Q: The target is an Hpt domain-containing protein from Vibrio: MTRFLKLITIYLFLINNKRCSTYMNSDSSLHTQWLTHFPADMQHHMAKVYLETMTEDLEALKEHLHEPKHLLQTVHKIKGGLAQIGLERIHQSALLTEQLGRSDSPLYQTALEKLITDLELSVNDVHHWVAQHT

The starting minibinder is: MTKKELVDKVVAEASAKLEEARKAKGVKNSSVSLSYTPISEDVILLKFIYKNGKKTYELTFQIDIDDIESQMERRLKYMYAVINA

Predicted complex (target, then binder):
């Protein structure tokens, strides 16, 4: 019972986050709202730091797709980076992905693909924000 | 090494790096400080203050002690951006 409910809960989370990811794309302010917490004259610089660091992390994820230990280390690093800026839903996605990877769950690959998609969307939204604020 | 000793070491090392960055930027009468407050067994609240002679900038970050080295490395990039702006 508990194991079955846990698997169903994880599966529903992944499906719902796929739909929420589409919704988050149509409301890009959720991916850039964290910038409003910095002084106006610093927001552009904070956005550029996010773009540089998260682009490097995404490249590392793709490079290590066939190296399970390094892949999990990269997911862990991304989780820590997301926590610092309050991208809460993507942070929760990274946390779940890390847990599934540590347990060798059959859901790991699906969660990882969702995380990559959400990160790429957030990077695109921040990139667009920078273009609008130059 | 205890949790407190680890946190003190990592924060001290980050403080030295920030002071080095401040000196390299060379803004006259500038200052930088980094301090922390534990908010739970596993989390600190990190406070960064930079003064460039005209304005004071303050950034606050939550850092998980379990991952403090990786998280501090990432926080430093934001703090460097403030100093070098």
């Amino acid at each position: 019972m508990t194991r079955f409910l846990k698997l169903i809960t994880i599966y529903l989370f992944l499906i719902n986050n796929k739909r929420c990811s589409t919704y988050m794309n149509s409301d890009s302010s959720l991916h850039t709202q964290w910038l409003t917490h910095f002084p106006a004259d610093m927001q552009h610089h904070m956005a550029k730091v996010y773009l540089e660091t998260m682009t490097e992390d995404l490249e590392a994820l793709k490079e290590h797709l066939h190296e399970p230990k390094h892949l999990l280390q990269t997911v862990h690093k991304i989780k820590g980076g997301l926590a610092q800026i309050g991208l809460e839903r993507i942070h929760q996605s990274a946390l779940l992905t890390e847990q599934l990877g540590r347990s060798d769950s059959p859901l790991y690959q699906t969660a990882l693909e969702k995380l990559i998609t959400d990160l790429e969307l957030s990077v695109n939204d921040v990139h667009h924000w920078v273009a609008q604020h130059t | 090494m205890t949790k407190k000793e680890l946190v003190d070491k990592v924060v001290a090392e980050a403080s030295a790096k920030l002071e080095e960055a401040r000196k390299a930027k060379g803004v006259k009468n500038s200052s930088v400080s980094l301090s922390y407050t534990p908010i739970s067994e596993d989390v600190i609240l990190l406070k960064f203050i930079y003064k460039n002679g005209k304005k004071t900038y303050e950034l606050t970050f939550q850092i998980d002690i379990d991952d403090i080295e990786s998280q501090m490395e990432r926080r430093l990039k934001y703090m460097y951006a403030v100093i070098n702006a």

A: All structures and binding effects described here come from computation, not measurement.

Q: What happens with T60I, S70Y and E73N in the binder?

A: Predicted binding is greatly reduced, and no reliable complex emerges. In the starting design, S70 on helix 2 only grazes target K77, while T60 on strand 3 and E73 on helix 2 make no lasting contact. These contacts do not explain the loss. The starting design remains the baseline.

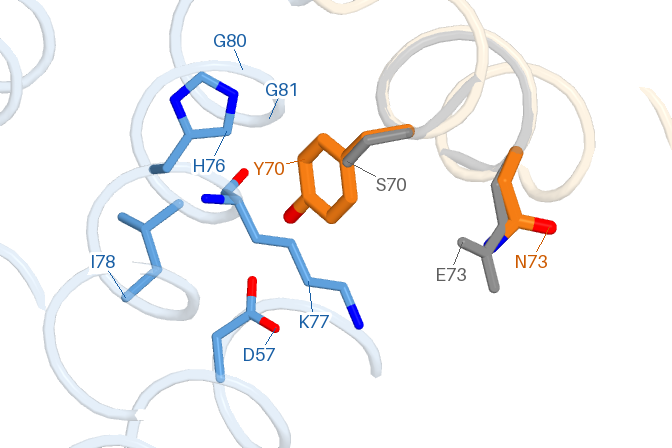
S70Y and E73N overlaid on the baseline pose near target H76 and K77, with old side chains gray, new ones orange and target residues blue. Throughout, dashed lines are the polar contacts of just the one model drawn; the discussion ignores those that don't recur across predictions.

Q: And T60I and S70Y with R75A?

A: Predicted binding is greatly improved. Binder Y70 rests against target K77, plausibly because a ring offers lysine's hydrocarbon stem more surface than serine does. I60 and A75 only brush target Q84, which R75 used to lean on. Binder Q62 gains contact with target A83 and a backbone hydrogen bond to Q84, so removing the bulky arginine may let strand 3 settle closer, though no replacement is isolated. This becomes the baseline.

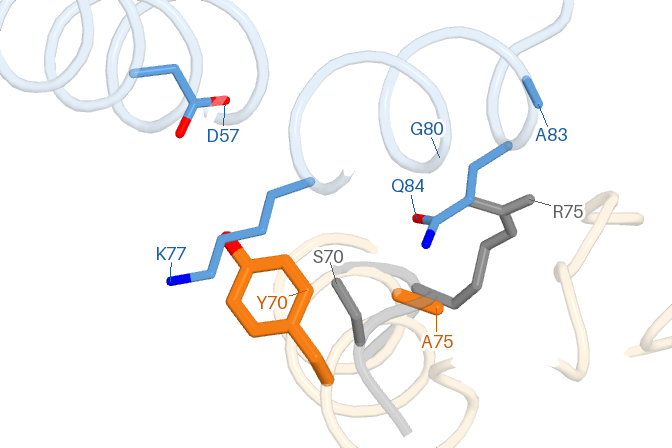
R75A and S70Y with target K77, A83 and Q84.

Q: What does K77R do on the binder's helix 2?

A: It improves predicted binding. The lysine only skims target V49, T53 and E56, whereas arginine lies against T53 and forms a salt bridge with E56. Its longer reach and broad charged tip probably suit this acidic patch. Binder Y70 also gains a hydrogen bond to target D57. R77 is carried forward.

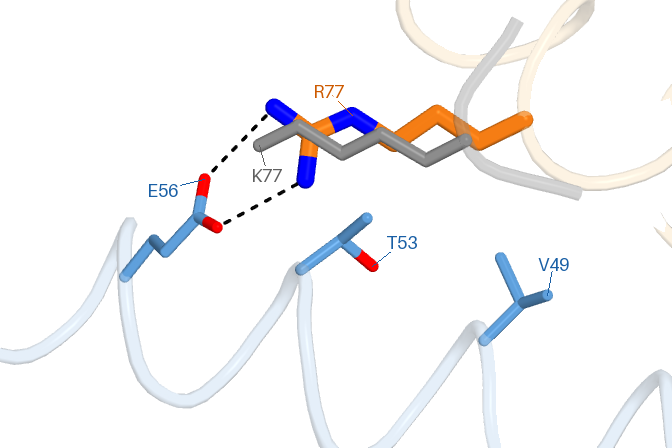
K77R with target V49, T53 and E56.

Q: How about E41V, K51R, I65T and E73N?

A: Predicted binding is improved, and all four join the baseline. None of these binder positions, spread over loops, strand 2 and helix 2, steadily touches the target before or after. Binder R74 gains contact with target G81 but loses T53 and E56, and Y70 loses its hydrogen bond. The contacts leave the gain unexplained, but E73N, present in the first variant too, is evidently tolerable here.

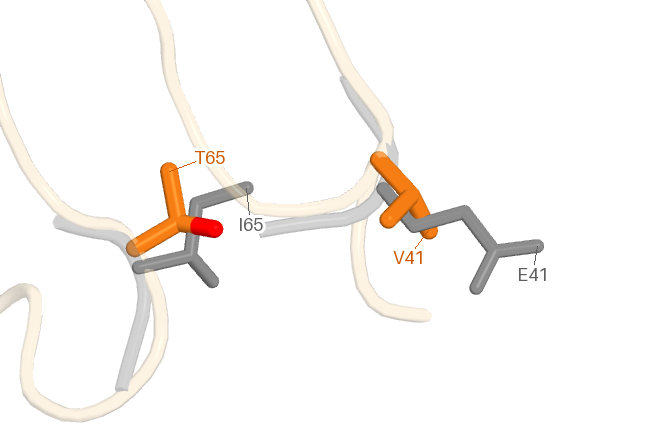
E41V and I65T, with no target residue close enough to draw.

Q: What comes of Y78L?

A: Predicted binding is sharply reduced, with no dependable docking, so the baseline stands. Binder Y78 on helix 2 sits against the hydrophobic target residues M46, V49 and I85. Leucine is hydrophobic too, which suggests that this site needs the ring's size or flat shape as well.

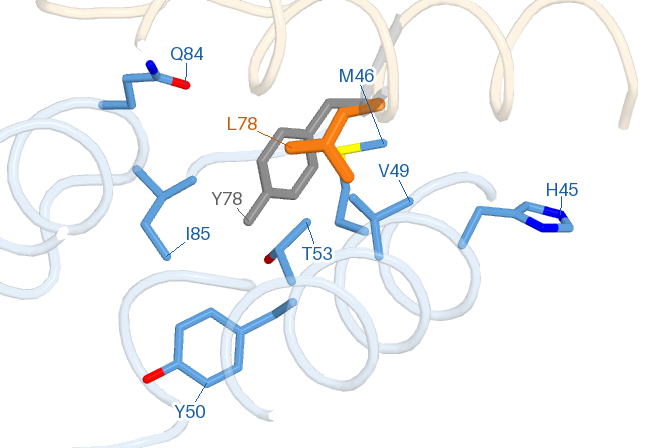
Y78L overlaid on the baseline pose beside target M46, V49 and I85.

Q: What about Q62Y, I63L, R74E and R77N?

A: This variant's predicted binding is greatly reduced, and its placement is uncertain. In the baseline, binder Q62 and I63 hold strand 3 against target A83 and Q84. Binder R74 forms a salt bridge with target D57, and R77 with E52 and E56. Putting a negative charge at 74 and a short neutral residue at 77 probably spoils that pairing, though the strand replacements may contribute. None is kept.

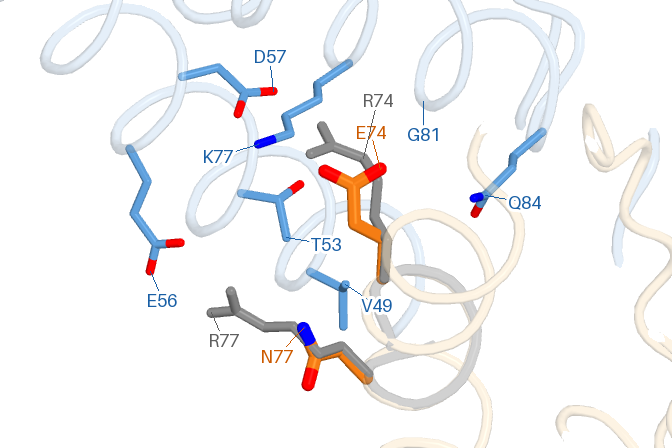
R74E and R77N overlaid on the baseline pose near target T53, E56 and D57.

Q: Suppose the binder takes R77L, Y78D and A85R?

A: Predicted binding is much reduced, without a credible complex. Leucine cannot make R77's salt bridges, and aspartate brings charge to Y78's hydrophobic site. Arginine may also crowd target M42 and H45, where the binder's terminal A85 nestles. Any of these could be responsible, and the baseline stays.

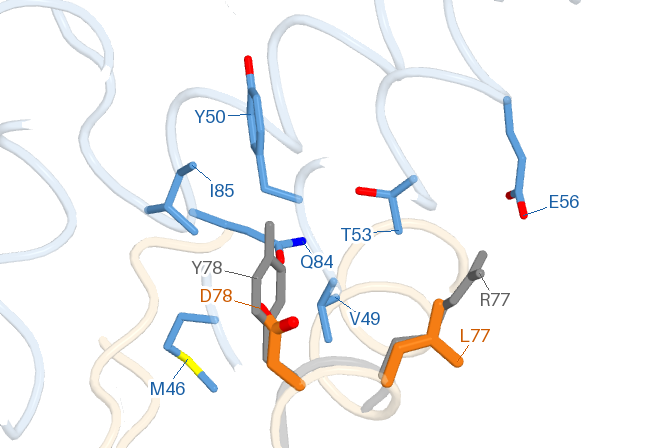
Y78D and R77L overlaid on the baseline pose near target M46, V49 and E56.

Q: How do I60T, Y70D, N73E and R74W fare?

A: They reduce predicted binding. Binder W74 spreads over target T53, M54, D57 and G81, but has a hydrogen bond to D57 in place of the salt bridge. D70 still touches target K77, T60 remains marginal and E73 makes no steady contact. Strand 3 loses its backbone bond to target Q84 and some contact with F38 and M46, which may outweigh what tryptophan adds. The baseline is retained.

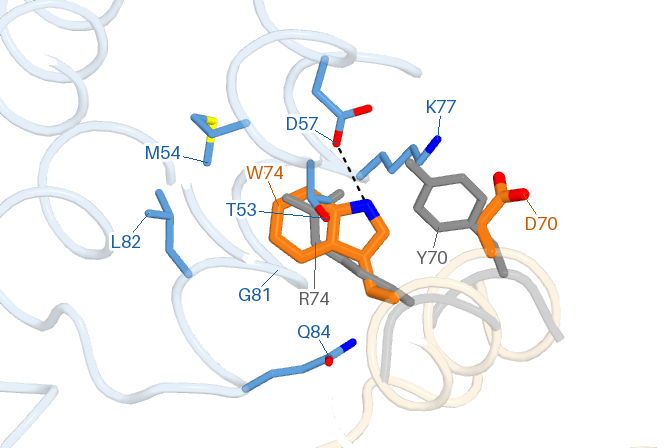
R74W and Y70D with target T53, M54, D57 and K77.

Q: And K55R, E58D, F61L and Y70V?

A: Predicted binding is reduced, so these are dropped. Binder R55 preserves the loop's salt bridge to target D41, and V70 still meets target K77. On strand 3, however, L61 only grazes target F38, which F61 sat against, while D58 and the unchanged L59 lose touch with target P39. Thinner hydrophobic contact along the strand is a plausible cause.

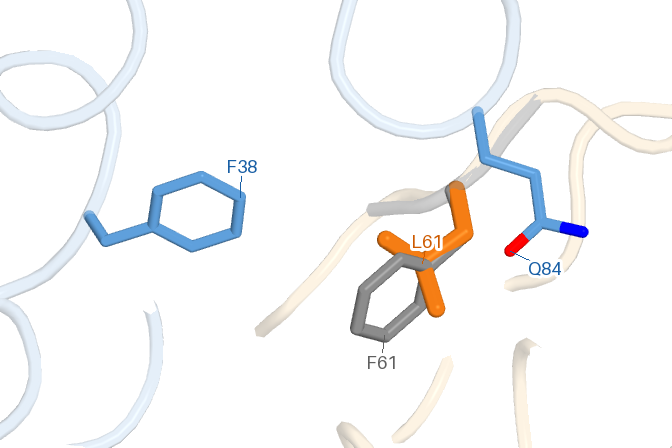
F61L with target F38 and Q84.

Q: What follows from E58I, L59I, I60L and I63P, all on strand 3?

A: The combination reduces predicted binding and is set aside. Binder I59 keeps target F38 and P39 but misses M46, which leucine reached. I58 loses a faint contact with P39, L60 stays peripheral and P63 still meets target Q84. Binder F61, Q62 and A75 also lose contacts. Proline fits strands poorly and isoleucine branches close to the backbone, so the strand may sit differently.

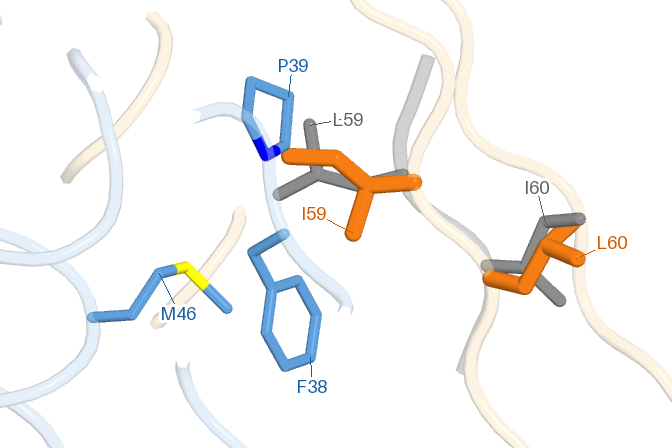
L59I and I60L with target F38, P39 and M46.

Q: What is the effect of K55A, Y57T, D66E and A81R?

A: Predicted binding is heavily reduced, and no convincing arrangement appears. Binder K55 forms a salt bridge with target D41, while Y57 hydrogen-bonds to it and covers P39 and M42. Alanine and threonine probably cannot reach as far. Binder D66 lies just by target H76, and A81 by H45 and V49, where arginine might be crowded. The baseline holds.

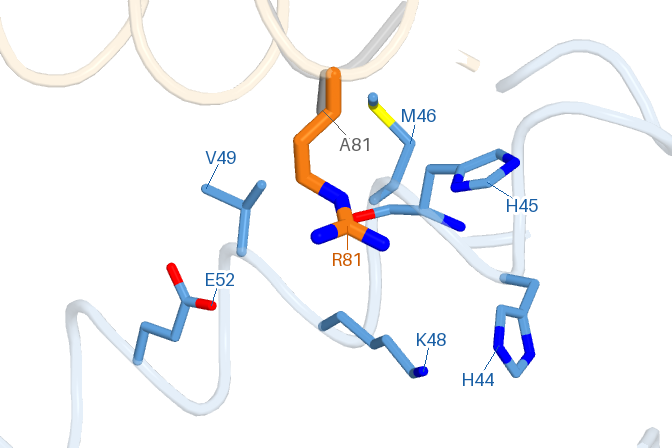
A81R overlaid on the baseline pose near target H45, K48 and V49.

Q: What about D67R, R77K and A81F?

A: Predicted binding is greatly reduced, with no trustworthy pose, and none is adopted. Binder loop residue D67 lies near target K77, so arginine could bring like charges together. Lysine at binder 77 may weaken the links to target E52 and E56, and F81 may be too bulky beside target H45 and V49. Their effects cannot be separated.

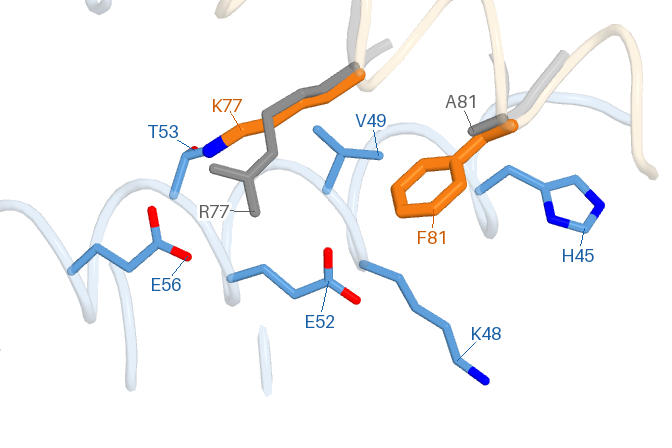
R77K and A81F overlaid on the baseline pose near target H45, V49 and E56.

Q: How does the binder respond to I60T, Y70S, Q71N and R77K?

A: Predicted binding is essentially unchanged, and the baseline stays. Binder T60 remains marginal, S70 only brushes target K77, and binder K77 lacks arginine's salt bridges. N71 keeps a backbone hydrogen bond to target Q84 but loses glutamine's other links around G80 and G81. A new hydrogen bond from binder R74 to target T53 may compensate, but the contacts do not really explain the tie. I60, Y70, Q71 and R77 thus appear dispensable in this combination.

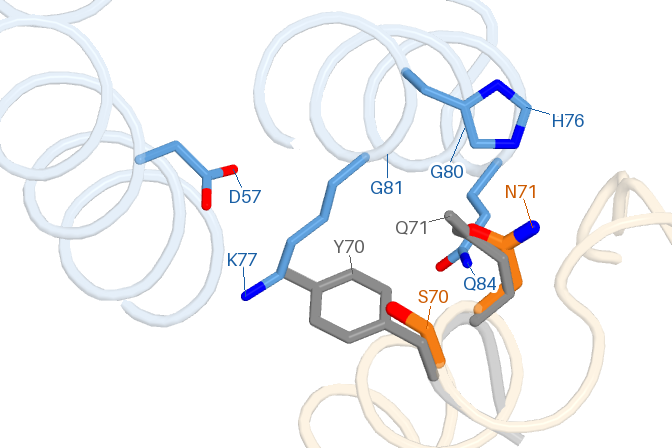
Q71N and Y70S with target K77, G80, G81 and Q84.

Q: And L59E, D67N and Y70W?

A: Here predicted binding is severely reduced, and the binder finds no reliable position. L59E places a charge where leucine meets target F38, P39 and M46, making it the likeliest cause. Binder D67 and Y70 both lie by target K77, and losing the acid or enlarging the ring could also matter. All three are discarded.

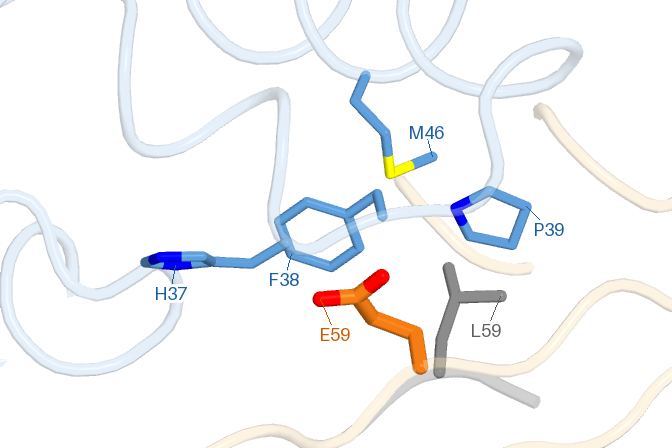
L59E overlaid on the baseline pose beside target F38, P39 and M46.

Q: What happens with D67S, Y70P, R74V and Y78N?

A: They greatly reduce predicted binding, leaving no well-defined complex. Binder V74 cannot form a salt bridge with target D57, and N78 is small and polar for the M46, V49 and I85 patch. Near target K77, proline may distort the binder's helix 2, and S67 removes a complementary charge. The baseline carries on.

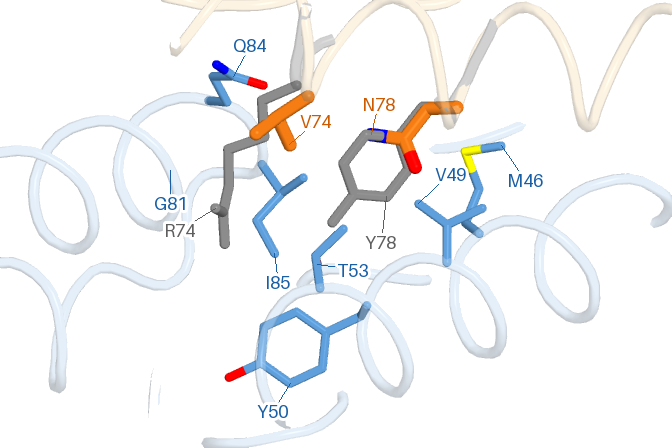
Y78N and R74V overlaid on the baseline pose near target M46, V49, G81 and I85.

Q: What does I60V do?

A: Predicted binding is about the same. Both side chains only skim target F38 and Q84, so this strand position probably contributes little directly. The baseline keeps I60.

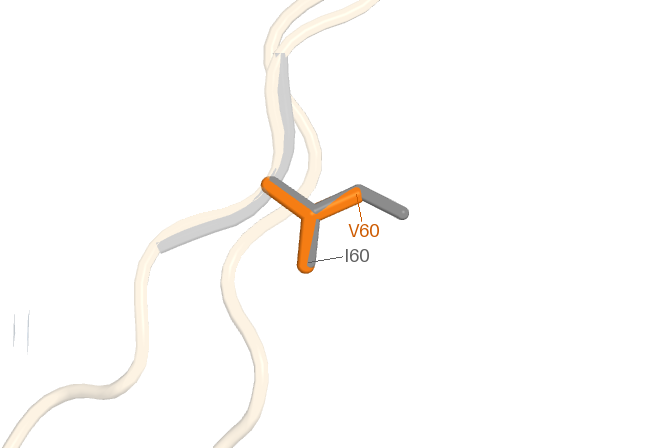
I60V, with no target residue close enough to draw.

Q: And R74S?

A: Predicted binding is greatly reduced, with no dependable pose, so R74 stays. Arginine pairs with target D57 and lies across G81 and Q84, and serine is probably too short for either role. Only the variant with tryptophan kept a pose after replacing R74, suggesting that bulk matters alongside charge.

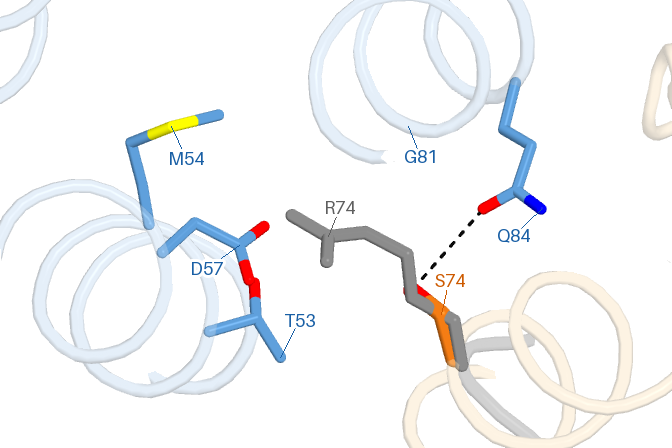
R74S near target T53, D57, G81 and Q84.

Q: Which design is best overall?

A: The baseline carrying E41V, K51R, T60I, I65T, S70Y, E73N, R75A and K77R has greatly improved predicted binding over the start, with a confidently modelled interface. Its sequence is: MTKKELVDKVVAEASAKLEEARKAKGVKNSSVSLSYTPISVDVILLKFIYRNGKKTYELIFQIDTDDIEYQMNRALRYMYAVINA

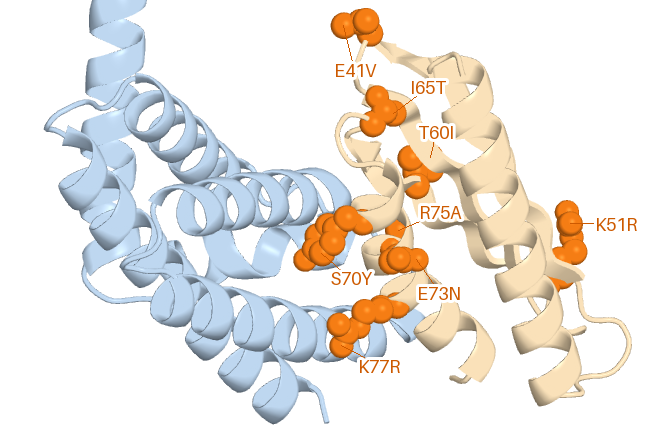
The final complex, with the target pale blue, the binder pale orange and side chains that differ from the start as orange spheres.

Q: What does this target want from a binder?

A: The predictions most clearly favor two residues on the binder's helix 2: a large aromatic Y78 against target M46, V49 and I85, and a long, positive R74 reaching target D57. Arginine at binder 77, facing target E52 and E56, helps but is less essential.

With evidence only from combined replacements, they also favor hydrophobic L59 and F61 against target F38, binder K55 and Y57 at target D41, and a small residue at binder 75, with the Q62 backbone bonded to target Q84. Binder positions 60 and 70 appear more forgiving.

They disfavor shrinking binder 74 or 78 and, more tentatively, charge at 59 or 78, bulk at 81 or 85, and proline in the contacting strand or helix.